User: A mostly helical surface of a bacterial HTH cro/C1-type domain-containing protein, with hydrophobic side chains bordered by acidic ones, is covered by an 89-residue minibinder.

Target: MSTNKTYKSEVFEAVHETVVDMFDAGVIDKQTMRQFDRACLTPIHEFLPVEIKALRERENVSQPIFAYCLNVSKDLISQWERGLKKPAGTSLKLLSLIEKKGLNAIL

Starting binder: SSFIERVQAFGNVTREDIMEVVSEVLFRILEILPQNFSEREAQEFLDRVFSKFFVRLERHGSPVSKEDLARIFFEALEEAERELEAELQ

Backbone model:
Amino acid sequence: MSTNKTYKSEVFEAVHETVVDMFDAGVIDKQTMRQFDRACLTPIHEFLPVEIKALRERENVSQPIFAYCLNVSKDLISQWERGLKKPAGTSLKLLSLIEKKGLNAIL
Amino acid sequence: SSFIERVQAFGNVTREDIMEVVSEVLFRILEILPQNFSEREAQEFLDRVFSKFFVRLERHGSPVSKEDLARIFFEALEEAERELEAELQ
């Protein structure tokens, strides 16, 4: 499974995976790897409140169930969806994974 | 690396030369692939380009200069691109 990276598109993902393989094999250097990171990865995605809600609704789960899946309180999900707090750390990585691969990717 | 070793068997190209050419080809592929391609479709195209590269490299034979390497790789890319365009018709 791809780690916690967010790609601009599936094309960028495929190219980046090839570049990573080339880097691990010593074909390209660290500076070049960083150039492909910038070209292929999005910046860290800050989920807007509406995006968090849309993601949860796409997965067809309630706030309590979504909270359980992410191992956070239901109140925290509510606060994210209302814009009172922003996801960070592990939660941000899990949301990114759910967006890319669906809720089953974290179960 | 098996890739570097395979290429260096054909000439006195440096690791740095190989890196530069590979990097240019991969950046070019990002420019030419349709952005609605799935990961699988993109990976298949990448595999096709690299396969065609080695076929052409073997056909060229020793010795291979940096300029030959670049030409051979971009010719492989162009062939793969033409095939892709025909498949999308």

How do they fit together?

Advisor: The binder's first helix meets target M22 and V27, its second lies against I28, F36 and F12, and its third covers A14 and V15. All structures and binding changes here are computed, with no measurement to confirm them. Each step is compared with the reference, the best design so far.

User: I'm tempted to drop the binder replacement P34→W. Would I miss a better binder?

Advisor: No, predicted binding declines. Binder P34 sits in a loop and only grazes target V11. The variant cannot be placed reliably, but proline's rigidity may help shape that loop.

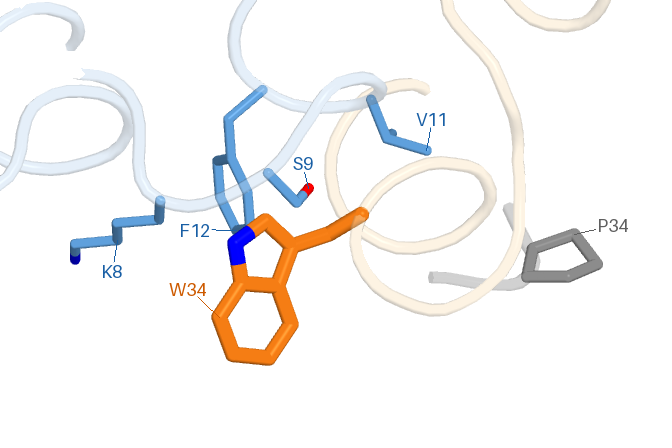
P34→W overlaid on the reference pose, with the old side chain gray, the new one orange, and target K8, S9, V11 and F12 blue. The close-ups each come from a single predicted structure, whose polar contacts are dashed; some don't hold up in repeat predictions, and the text doesn't count them.

User: Is M19→K predicted to improve on the reference?

Advisor: No, it is roughly equal, so the reference stays. In helix 2, methionine rests against target I28 and D29, while lysine rests against V27 and I28. Its positive charge finds no salt bridge with D29.

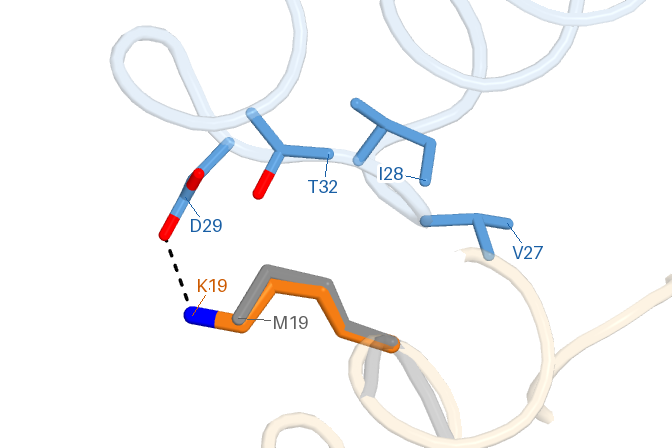
M19→K beside target V27, I28, D29 and T32.

User: What verdict would you give L30→E?

Advisor: Unfavourable; computed binding goes down. This helix 2 leucine nestles against target F12, V15 and F36. The variant's pose is uncertain, but burying a charge among those hydrophobic residues is probably costly.

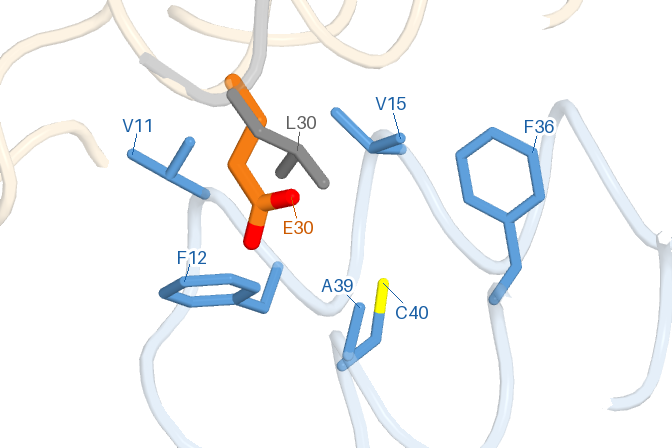
L30→E overlaid on the reference pose near target F12, V15 and F36.

User: F50→Y: good idea or bad idea?

Advisor: Bad idea; predicted binding drops. Binder F50, in helix 3, contacts target M22. No dependable pose emerges with tyrosine, whose added hydroxyl may suit this nonpolar contact poorly.

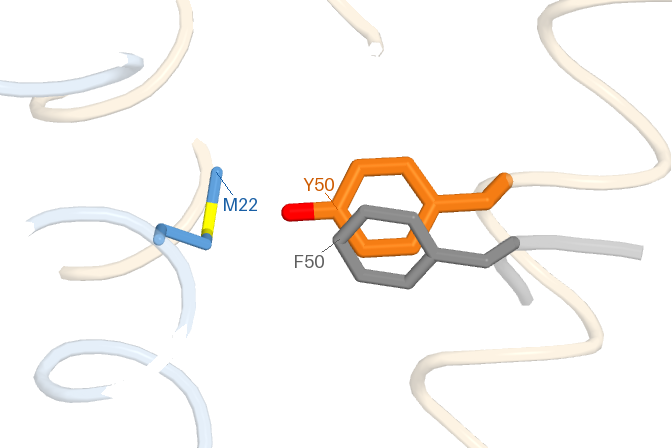
F50→Y beside target M22.

User: Quick check on L30→W: gain, loss, or wash?

Advisor: A predicted loss. Tryptophan is hydrophobic, but may be too large for leucine's place against target F12, V15 and F36. Its own contacts are unresolved.

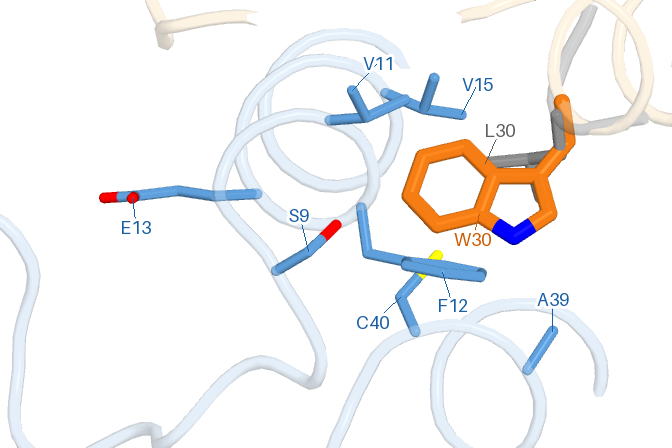
L30→W overlaid on the reference pose near target V11, F12 and V15.

User: Does the binder bind better with F27→H?

Advisor: No, it is expected to bind worse. Binder F27, in helix 2, lies against target Q35 and F36. The variant has no trustworthy pose, though a smaller, more polar ring plausibly covers that patch less well.

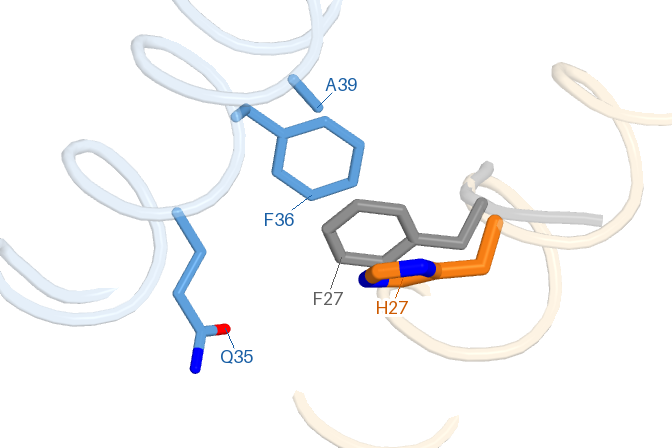
F27→H overlaid on the reference pose near target Q35, F36 and A39.

User: Would skipping F27→D mean missing a better binder?

Advisor: No, modelled binding declines. Aspartate trades the ring that meets target Q35 and F36 for a short, charged group. Its placement is unclear, but lost hydrophobic packing is a likely cause.

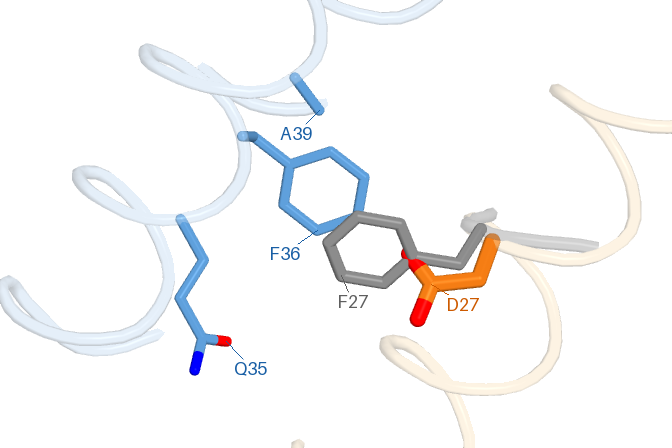
F27→D overlaid on the reference pose near target Q35, F36 and A39.

User: Would S23→W be an improvement on the reference?

Advisor: No, a predicted setback. The small helix 2 serine just brushes target I28, T32 and F36. Tryptophan may crowd that space, though there is no reliable pose to show it.

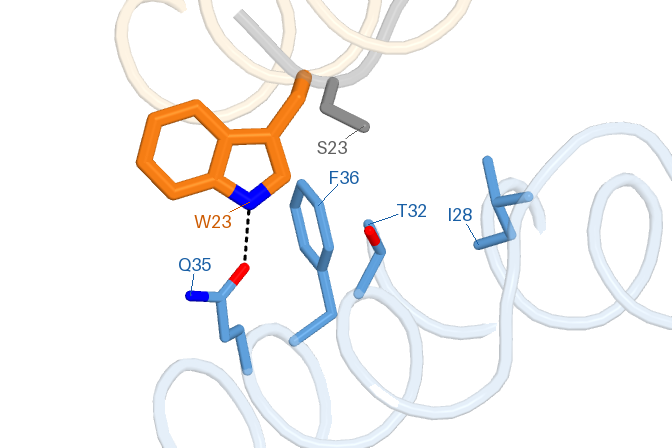
S23→W among target I28, T32, Q35 and F36.

User: What is your verdict on E39→N?

Advisor: Favourable; predicted binding goes up, and this becomes the reference. In helix 3, binder E39 puts a negative charge near target E13 and E17. Neutral asparagine hydrogen-bonds to both, keeping the backbone bond to E10 and the contact with A14. Binder Q43 also gains hydrogen bonds to target E17 and the A14 backbone, while binder F3 loses target M22. Relief of charge repulsion probably drives the gain.

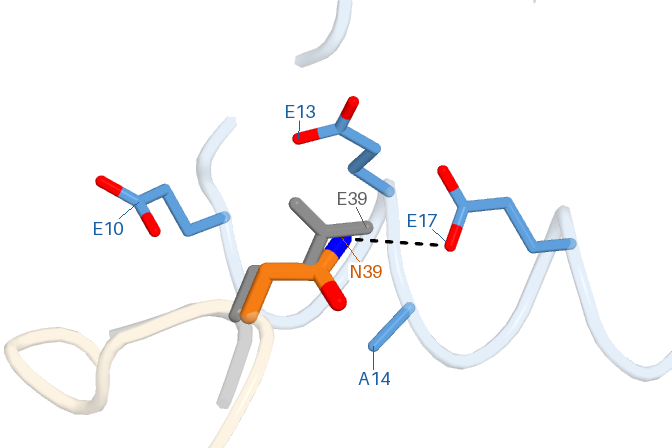
E39→N beside target E10, E13, A14 and E17.

User: Is F27→V a good or bad idea?

Advisor: Bad; computed binding drops sharply. Valine is nonpolar, but probably too short to reach target Q35 and F36 as phenylalanine does, and its branching suits helices less well. The variant's pose remains uncertain.

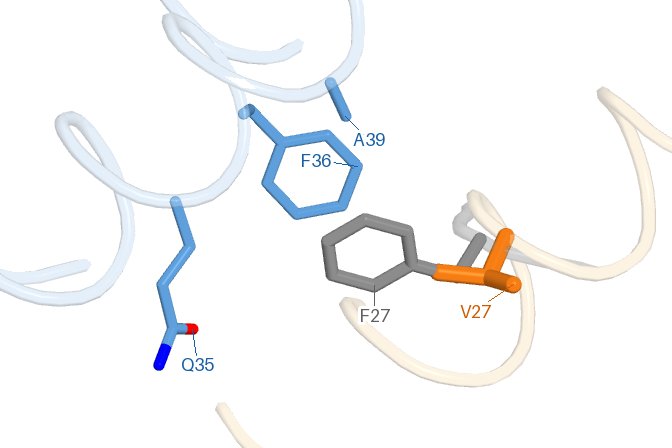
F27→V beside target Q35, F36 and A39.

User: And F50→L: gain, loss, or wash?

Advisor: A loss, by prediction. Phenylalanine reaches target M22, whereas leucine makes no consistent target contact. Binder L46 also loses target A14 and V15, suggesting that the ring helps seat helix 3. New contacts from binder M19 to target V27 and binder Q35 to target F12 apparently fail to compensate.

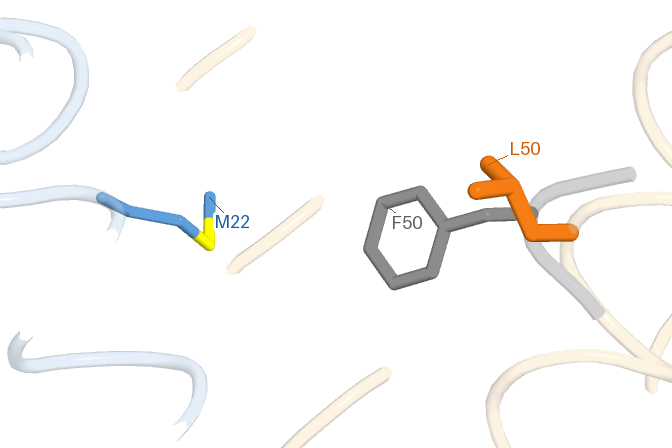
F50→L beside target M22.

User: Is binding better with I4→L?

Advisor: Yes, predicted binding improves, and L4 joins N39 in the reference. Both isoleucine and leucine touch target V27 from helix 1, and binder M19 now reaches it too. Leucine may suit the helix better, but the contacts alone explain little.

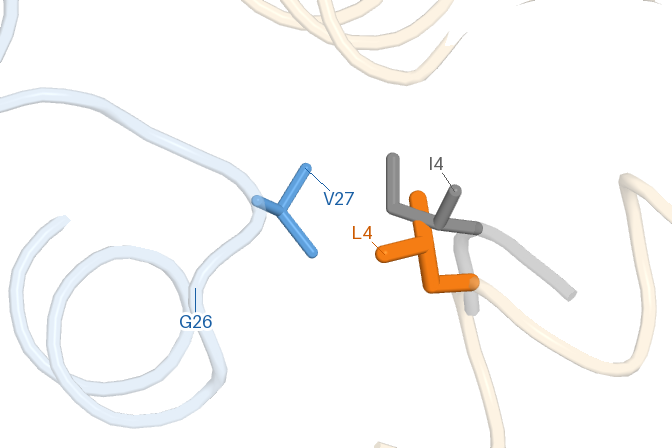
I4→L beside target G26 and V27.

User: If I drop the pair F27→L and L46→I, do I miss a better binder?

Advisor: No, it is expected to bind about the same, so neither is kept. Binder L27 holds target F36 but loses Q35, while I46 in helix 3 retains target A14 and V15. Binder R15, S23 and L26 gain contacts with target V27, F36 and T18 respectively, and binder L4 loses V27. These shifts may cancel out.

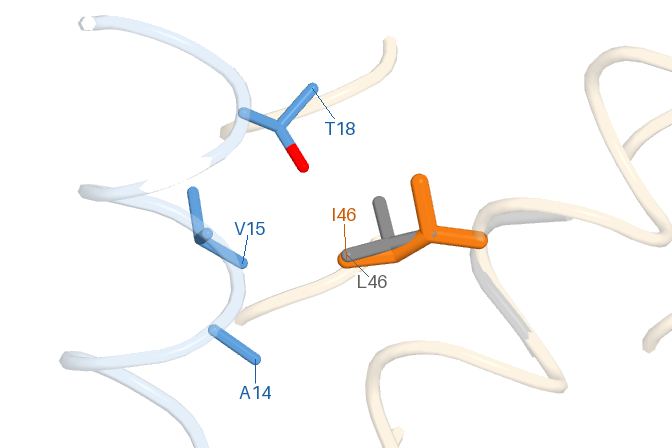
L46→I beside target A14, V15 and T18.

User: Does F27→M with L33→F improve on the reference?

Advisor: No, it is predicted to be far worse. The pair alters both the ring against target Q35 and F36 and the loop leucine against target V11. With no credible pose and neither replacement tried alone, the blame cannot be divided.

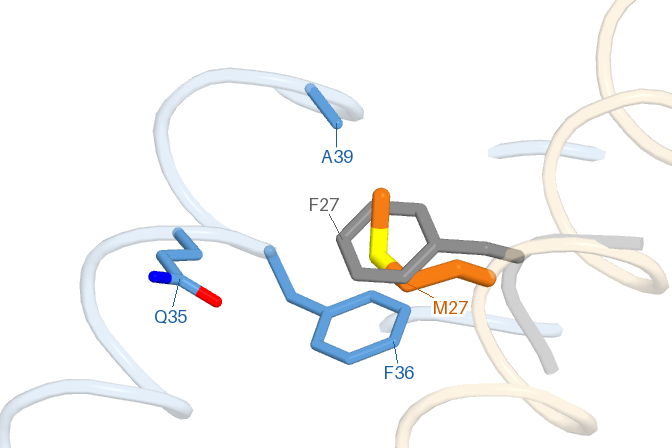
F27→M overlaid on the reference pose near target Q35, F36 and A39.

User: How would you judge M19→N together with N39→K?

Advisor: Favourable; modelled binding rises, and both enter the reference. Where methionine leans on target V27, I28 and D29, N19 keeps I28 and hydrogen-bonds to D29 and T32. K39 trades asparagine's hydrogen bond to target E17 for salt bridges with E13 and E17, retaining the backbone bond to E10. Binder S23 and L26 pick up target F36 and T18 respectively, while binder L4 and Q43 lose target V27 and A14. Both new side chains appear to complement the acidic borders, but neither can take sole credit.

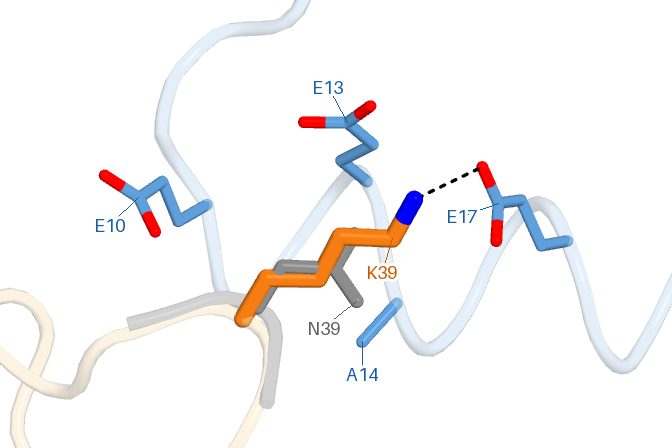
N39→K beside target E10, E13, A14 and E17.

User: Binder Q35→M: good idea or bad idea?

Advisor: Neither; predicted binding holds steady, and the reference is unchanged. Methionine keeps this loop residue's contacts with target V11 and F12 but loses its hydrogen bond to S9, suggesting that the bond is dispensable.

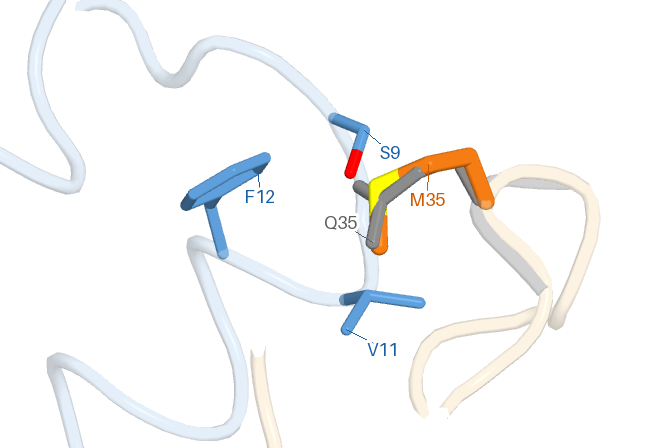
Q35→M beside target S9, V11 and F12.

User: Which design ranks highest overall?

Advisor: The one carrying I4→L, M19→N and E39→K. It is predicted to bind far better than the start, with a confidently modelled interface.

Its sequence is: SSFLERVQAFGNVTREDINEVVSEVLFRILEILPQNFSKREAQEFLDRVFSKFFVRLERHGSPVSKEDLARIFFEALEEAERELEAELQ

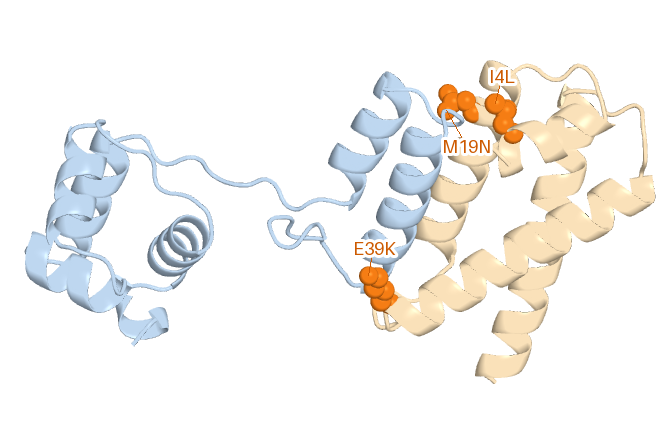
The whole final complex, with the target pale blue, the binder pale orange, and side chains that differ from the start as orange spheres.

User: What does this target want from a binder?

Advisor: The predictions favour a closely fitted hydrophobic centre: binder L30 against target F12 and V15, binder L26 and F27 against target F36, binder L46 against target A14 and V15, and binder F50 against target M22. They also prefer leucine to isoleucine at binder position 4, although its target contact does not persist.

At the borders they favour polar partners, here introduced together: lysine at binder position 39 facing target E13 and E17, and asparagine at 19 bonding to target D29 and T32.

On the binder, they argue against negative charge at 27, 30 or 39, tryptophan at 23, 30 or 34, histidine or valine at 27, and even the modest change to tyrosine or leucine at 50.